# Mutations in a nanobody directed at a DUF6093 family protein

The nanobody covered a surface of a Pseudonocardiaceae DUF6093 family protein formed by an alanine-rich N-terminal helix and the adjoining strands and loops. Structures and binding outcomes were all computed, and none was measured.

Target sequence: MTAQDAVMAGRRAAEALMQDTCVIRPIVGEATDPTTGVVTPVYGAPVYEGKCKLQQPKGGYPSNPDAGEHQWTLVPLFLHLPVDGSGSVEVDHHVEMTGSFDPRNVGRVLRIRSSDRKTFATATRFVVEEVAG

Starting nanobody: EVQLVESGGGLVQPGGSLRLSCTASGMISSNYAMGWYRQAPGNQRELAATITSRGITYYADSVKGRFTISRDKNTVYLQMNSLKPEDTAVYYCHLLSDGDYGDFLHYWGQGTQVTVSS

Co-folded model of the target and the binder:
Amino acid sequence: MTAQDAVMAGRRAAEALMQDTCVIRPIVGEATDPTTGVVTPVYGAPVYEGKCKLQQPKGGYPSNPDAGEHQWTLVPLFLHLPVDGSGSVEVDHHVEMTGSFDPRNVGRVLRIRSSDRKTFATATRFVVEEVAG
Amino acid sequence: EVQLVESGGGLVQPGGSLRLSCTASGMISSNYAMGWYRQAPGNQRELAATITSRGITYYADSVKGRFTISRDKNTVYLQMNSLKPEDTAVYYCHLLSDGDYGDFLHYWGQGTQVTVSS
């Protein structure tokens, strides 16, 4: 069995591990609430709706080299999507968590910072961050 | 290193039953999926059934209602009833787990032959 065959066969199992749901939308503009002054994104049509898995890795990652003199470590958040159907998801799209086993995750909004797509990946993986207010 | 030990294959007549088991040993994350893939000669390996560490099950359409997957600690069982000649294949235990760095780790058993023949 080739490595490619093993990875492709594992995609169904990876989907079974995706117990969250999300909607992913591009930003097409911004709107300012005239009462509060709050700026909110204006979204286009969703490019993805469905299963996902939001994960903070157990192992820490090294921080930015310029921040290496500081003592804190940046720990990334990963969003895993099924390979099928996630091809239109891009950097800077916003992810809204719509369902989770942990209800505290519902309503979180994240931004796609980078993709870590690999040929023959088990799932599509993105680095995400919370949207700052 | 995770190791998978499979058992339970064999030769059975159509309409018969077999039960496969697979035990995982070694360091296993709390979030994983275990199950069986099967491969007939000349075909691609396909998922038959899987169960997650939280008990979520998934079955291929071709086996729904005939196969039942269950889990007891680090051992999973596949009860295969109403077997058909089309179920003849090598059945491979598969474990998929979260890695420490946001990756997925794959483990495969050596396979066990199931033959359904009159």

Residues are numbered sequentially along each chain, without an antibody numbering scheme. Initially, the binder's framework, CDR1 and CDR2 lay along the helix, while CDR3 reached from it to target Lys53, His80 and Arg125. Each trial mutated the best binder so far, termed the parent sequence.

## Trial 1: Arg54Gln

Arg54Gln, in CDR2, left predicted binding essentially unchanged and was not retained. Arginine had only grazed target Gln19, and glutamine brushed Gln19 and Phe101, suggesting that the positive charge contributed little. Binder Gly102 gained a backbone hydrogen bond to target His80, without evident benefit.

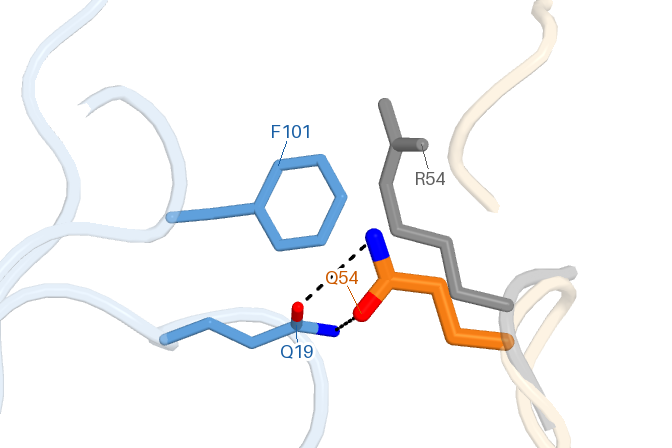
Arg54Gln near target Gln19 and Phe101, with the old side chain gray, the new one orange and target residues blue. Dashes in these pictures mark polar contacts in a single prediction; the text counts only contacts that most of the models share.

## Trial 2: Asn31Trp and Thr52Phe

Together, Asn31Trp in CDR1 and Thr52Phe in CDR2 were predicted to diminish binding greatly. Asn31 had lightly touched target Leu17, Gln19 and Lys53, while Thr52 had rested against Ala16 and Leu17. The variant could not be placed reliably. Aromatic bulk may have crowded the helix, but neither mutation could be singled out.

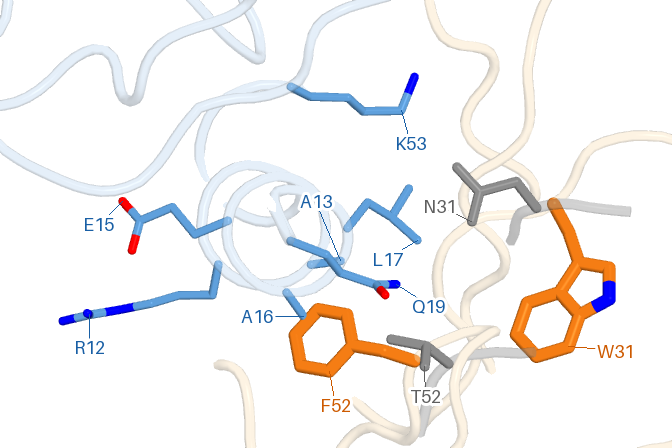
Asn31Trp and Thr52Phe overlaid on the parent's pose, near target Ala16, Leu17, Gln19 and Lys53.

## Trial 3: Tyr32Trp and His106Phe

Combining Tyr32Trp in CDR1 with His106Phe in CDR3 gave a far poorer predicted binder. Tyr32 had scarcely reached target Leu17, whereas His106 had packed against and hydrogen-bonded to target Thr122. No dependable pose emerged. Phenylalanine's side chain cannot make that bond, although the paired change left the cause open.

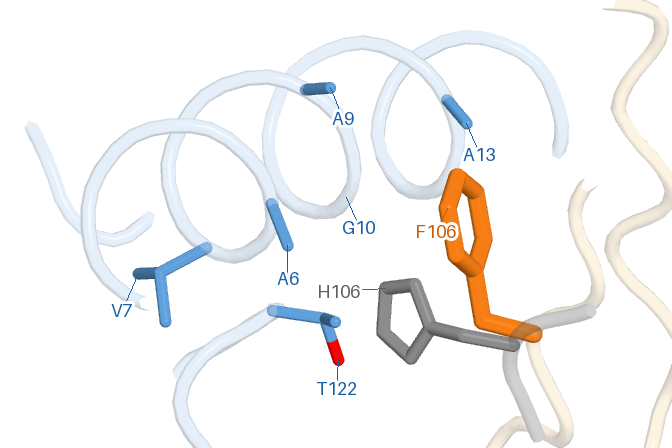
His106Phe beside target Val7, Gly10 and Thr122.

## Trial 4: Asp98Gln

In CDR3, Asp98Gln was predicted to diminish binding. Aspartate had formed a salt bridge with target Lys53, and the variant's placement was uncertain. Neutral, polar glutamine presumably gave up that attraction without supplying anything in return.

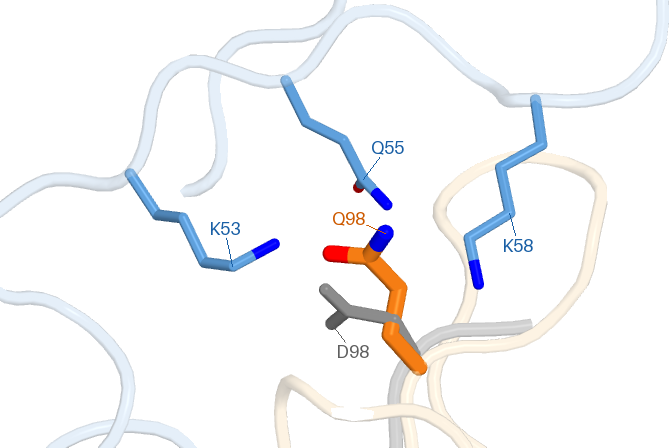
Asp98Gln overlaid on the parent's pose, near target Lys53, Gln55 and Lys58.

## Trial 5: Thr50Leu and Leu96Tyr

Predicted binding held steady with Thr50Leu in CDR2 and Leu96Tyr in CDR3, and neither was kept. Leu50, like threonine, skimmed target Ala16, and also brushed Ala13. Tyr96 preserved leucine's packing on target Ala13, Ala14, Leu17 and Thr122, adding a hydrogen bond to Thr122. Possibly offsetting this, binder Phe104 lost target Ala14 and Leu17, and binder Tyr101 lost its backbone hydrogen bond to target Arg125.

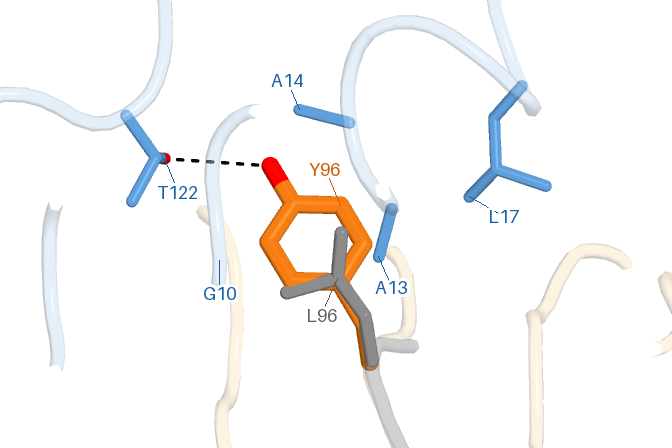
Leu96Tyr among target Ala13, Ala14, Leu17 and Thr122.

## Trial 6: Asp103Tyr

Asp103Tyr, in CDR3, produced a much poorer predicted binder. Aspartate had made only marginal contact with target Arg125, yet the variant had no reliable pose. That contact hardly explained the loss, though aspartate may have complemented the arginine's charge or supported the loop's shape.

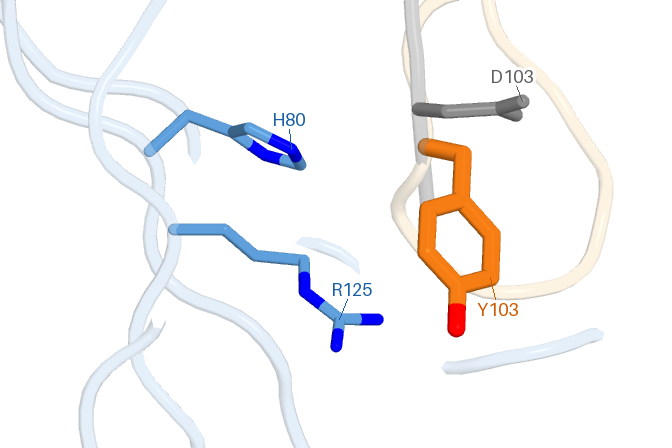
Asp103Tyr near target His80 and Arg125.

## Trial 7: Phe104Leu

The CDR3 mutation Phe104Leu made little difference to predicted binding and was set aside. Phenylalanine had packed among target Ala14, Leu17, His80, Thr122 and Ala123, whereas leucine retained only His80 and Thr122. A backbone hydrogen bond from binder Gly102 to target His80 appeared as that from binder Tyr101 to target Arg125 vanished. A smaller hydrophobic residue thus seemed adequate here.

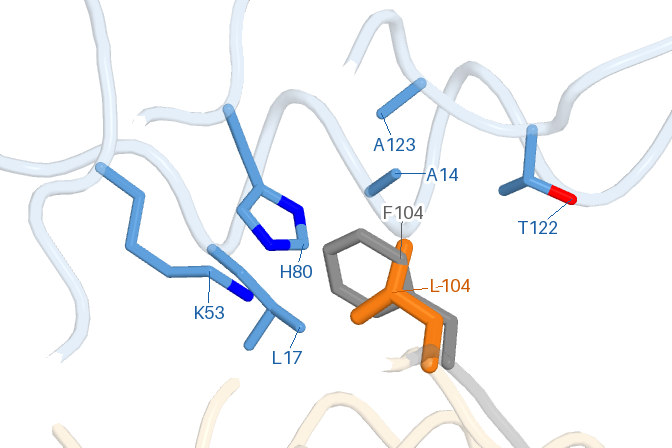
Phe104Leu among target Ala14, Leu17, His80, Thr122 and Ala123.

## Trial 8: Tyr101Asp and Phe104Asp

Introducing Tyr101Asp and Phe104Asp into CDR3 was predicted to diminish binding. Tyr101 had bonded through its backbone to target Arg125, and Phe104 had occupied the pocket between the helix and His80. The resulting pose was uncertain. Burying a carboxylate in that largely nonpolar pocket would be costly, but the mutations were not separated.

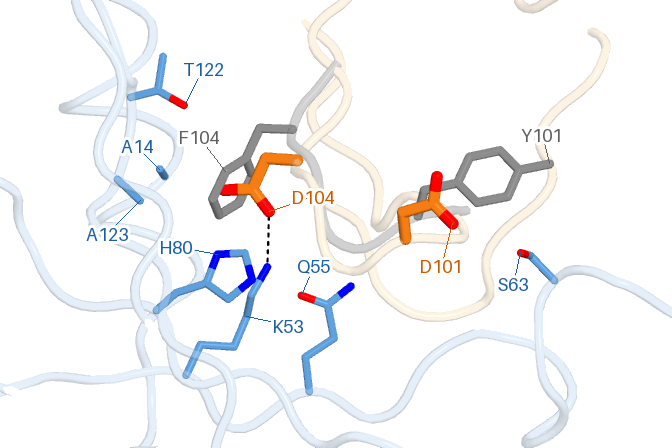
Tyr101Asp and Phe104Asp with target Ala14, Lys53, Gln55, His80 and Thr122.

## Trial 9: Arg54Gln and Asp98Leu

Arg54Gln in CDR2 and Asp98Leu in CDR3 were together predicted to boost binding greatly, and both entered the parent sequence. Gln54 packed against target Phe101, where arginine had only grazed Gln19. Leu98 exchanged the salt bridge for packing against target Lys53, Gln55 and His80, although binder Leu96 and Phe104 lost contact with target Leu17.

Since Arg54Gln alone had been neutral, Asp98Leu probably drove the gain, perhaps with help from its partner. Leucine's nonpolar surface could apparently more than repay the lost charge, as glutamine at position 98 had not.

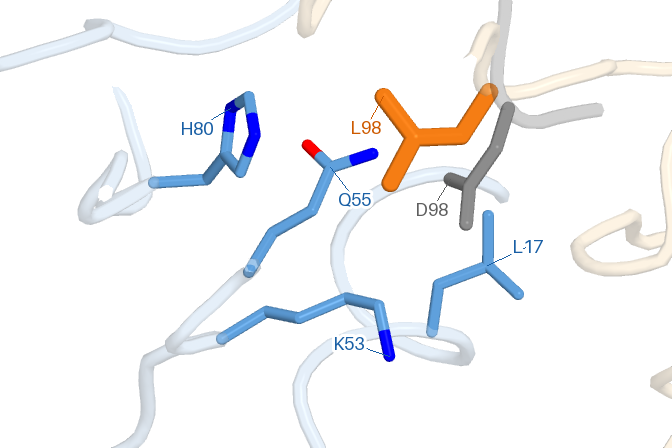
Asp98Leu beside target Lys53, Gln55 and His80.

## Trial 10: Tyr58Ile

With Tyr58Ile in CDR2, predicted binding stayed about level, and the parent sequence stood. Tyrosine had no persistent target contact in this parent, whereas isoleucine packed against target Arg12 and Ala16. The gain may have been cancelled as binder Ala33 lost target Leu17 and binder His106 lost target Gly10.

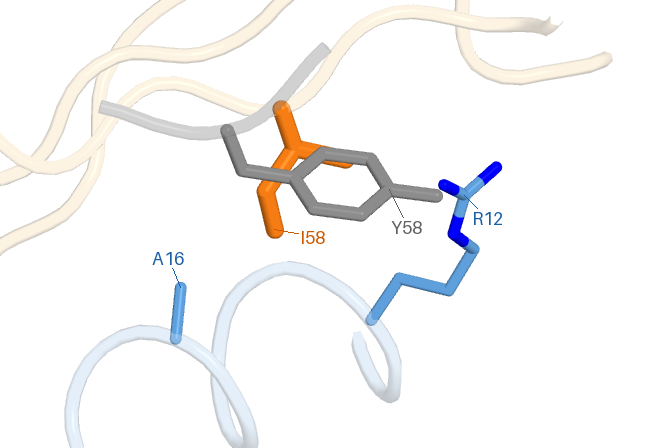
Tyr58Ile beside target Arg12 and Ala16.

## Trial 11: Gly102Asn

A far poorer predicted binder resulted from Gly102Asn in CDR3. Glycine's backbone had hydrogen-bonded to target Arg125, while asparagine merely brushed Gln55 and Arg125. Renewed packing of binder Leu96 and Phe104 on target Leu17 did not compensate. Glycine's small size and conformational freedom probably allowed the backbone's close approach.

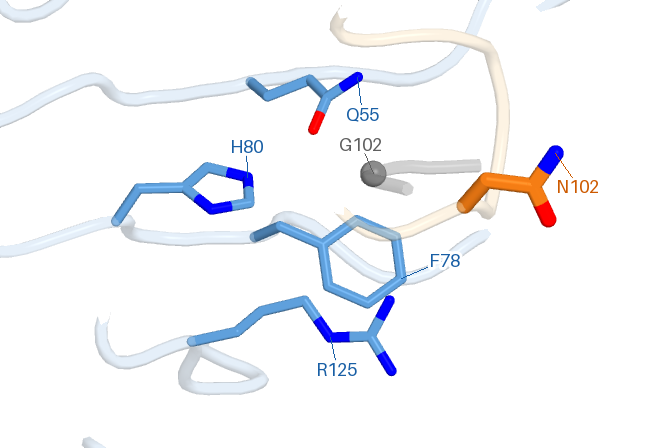
Gly102Asn near target Gln55, Phe78, His80 and Arg125.

## Trial 12: Tyr32Trp

Tyr32Trp alone had no appreciable effect on predicted binding and was not adopted. Either ring at this CDR1 position only grazed target Leu17. This tolerance implicated His106Phe in the loss in trial 3, although the parent sequence had since changed.

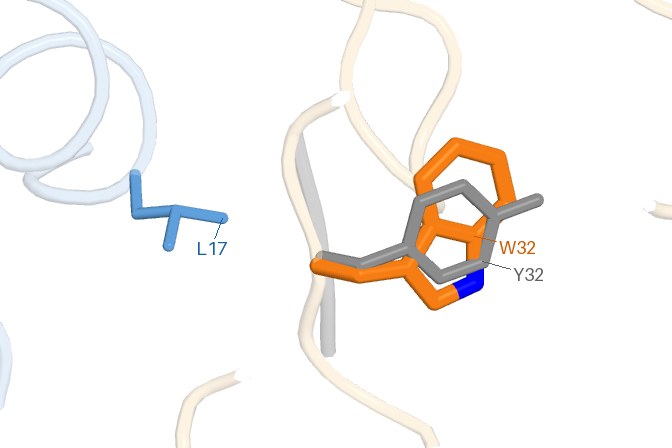
Tyr32Trp near target Leu17.

## Trial 13: Phe104Trp

Phe104Trp, in CDR3, was predicted to boost binding and was carried forward. Tryptophan kept phenylalanine's contacts with target Ala14, His80, Thr122 and Ala123, reached Leu17 and Met18, and hydrogen-bonded to His80. The larger indole, with its NH donor, apparently suited this nonpolar pocket and its polar edge.

Elsewhere, binder Tyr58 and Leu96 regained target Arg12 and Leu17, respectively, and binder Asp100 formed a backbone hydrogen bond with target Lys58. Binder Tyr101 lost its bond to target Arg125, and binder His106 its packing on target Gly10.

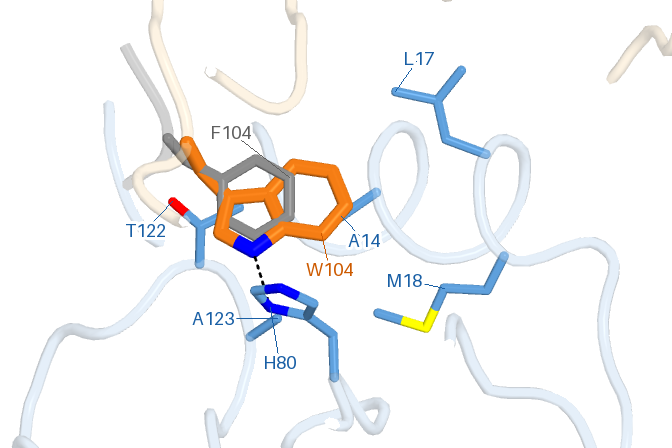
Phe104Trp among target Ala14, Leu17, Met18, His80, Thr122 and Ala123.

## Trial 14: Trp104Ile

At the same position, Trp104Ile was predicted to diminish binding sharply. No convincing pose remained to replace tryptophan's pocket contacts. Isoleucine is smaller and lacks the hydrogen-bond donor. Because leucine had been tolerated in an earlier parent, branching close to the backbone may also have mattered.

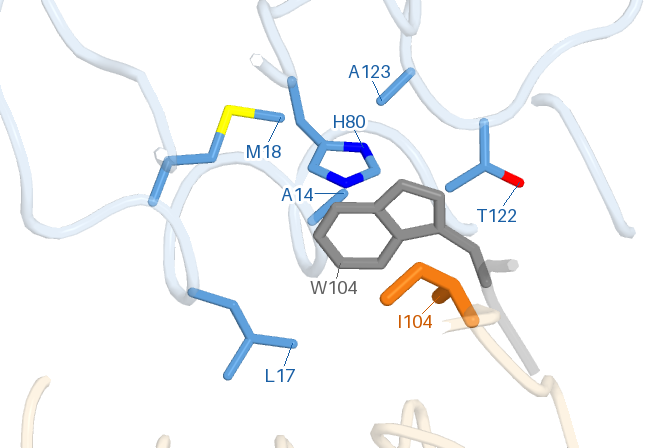
Trp104Ile overlaid on the parent's pose, among target Ala14, Leu17, Met18 and His80.

## Trial 15: Thr52Arg

Thr52Arg, in CDR2, yielded a much poorer predicted binder. Threonine had fitted against target Ala16 and Leu17, and the variant could not be positioned with confidence. A long, charged side chain probably suited this nonpolar patch badly, consistent with the crowding suspected in trial 2.

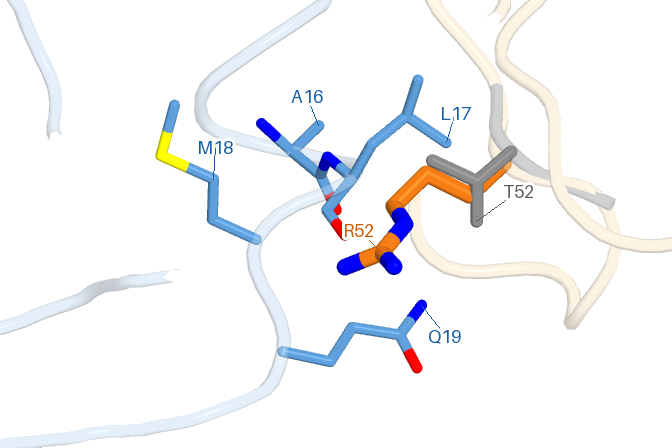
Thr52Arg overlaid on the parent's pose, near target Ala16, Leu17 and Gln19.

## Trial 16: Tyr58Ile

On the current parent sequence, Tyr58Ile gave a better predicted binder and was retained. Both side chains at this CDR2 position packed against target Arg12, and binder His106 gained contact with target Val7. These contacts did little to explain the improvement. The contrast with trial 10 suggested a dependence on Trp104, the only difference between the parents.

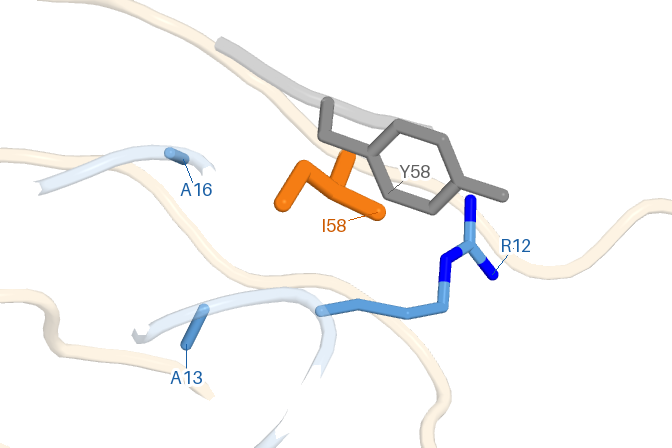
Tyr58Ile beside target Arg12, Ala13 and Ala16.

## The resulting design and the target's preferences

The best design carried Arg54Gln, Tyr58Ile, Asp98Leu and Phe104Trp. It was a far better predicted binder than the starting nanobody, with a confidently modelled interface.

Final sequence: EVQLVESGGGLVQPGGSLRLSCTASGMISSNYAMGWYRQAPGNQRELAATITSQGITIYADSVKGRFTISRDKNTVYLQMNSLKPEDTAVYYCHLLSLGDYGDWLHYWGQGTQVTVSS

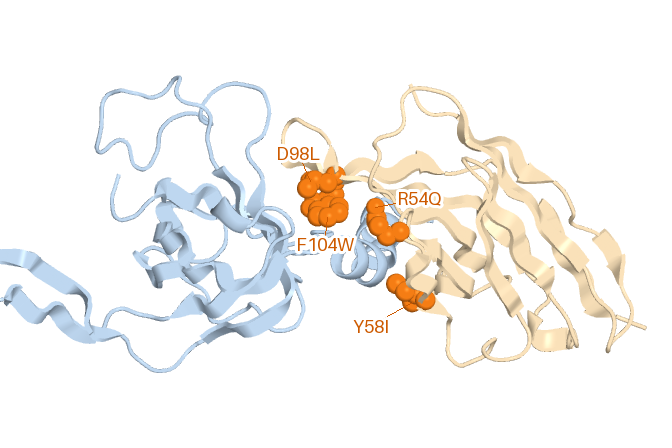
The final complex, with the target pale blue, the binder pale orange and side chains differing from the start shown as orange spheres.

The predictions favored close packing along the target helix by binder Ala33, Thr52, Leu96 and, in the presence of Trp104, Ile58. In CDR3, they favored tryptophan at 104 to fill the pocket and bond to target His80, and nonpolar leucine at 98 against target Gln55 and His80. Around this core, they supported keeping binder Gly102 and Asp103, which engaged target Arg125 through a backbone hydrogen bond and a salt bridge in the final model, and probably His106 for its bond to target Thr122.

The predictions argued against arginine at binder position 52, glutamine at 98, asparagine at 102, tyrosine at 103 and isoleucine at 104. More tentatively, since the evidence came from paired mutations, they disfavored aromatic bulk at 31 and 52, phenylalanine at 106 and negative charge in the pocket occupied by residue 104.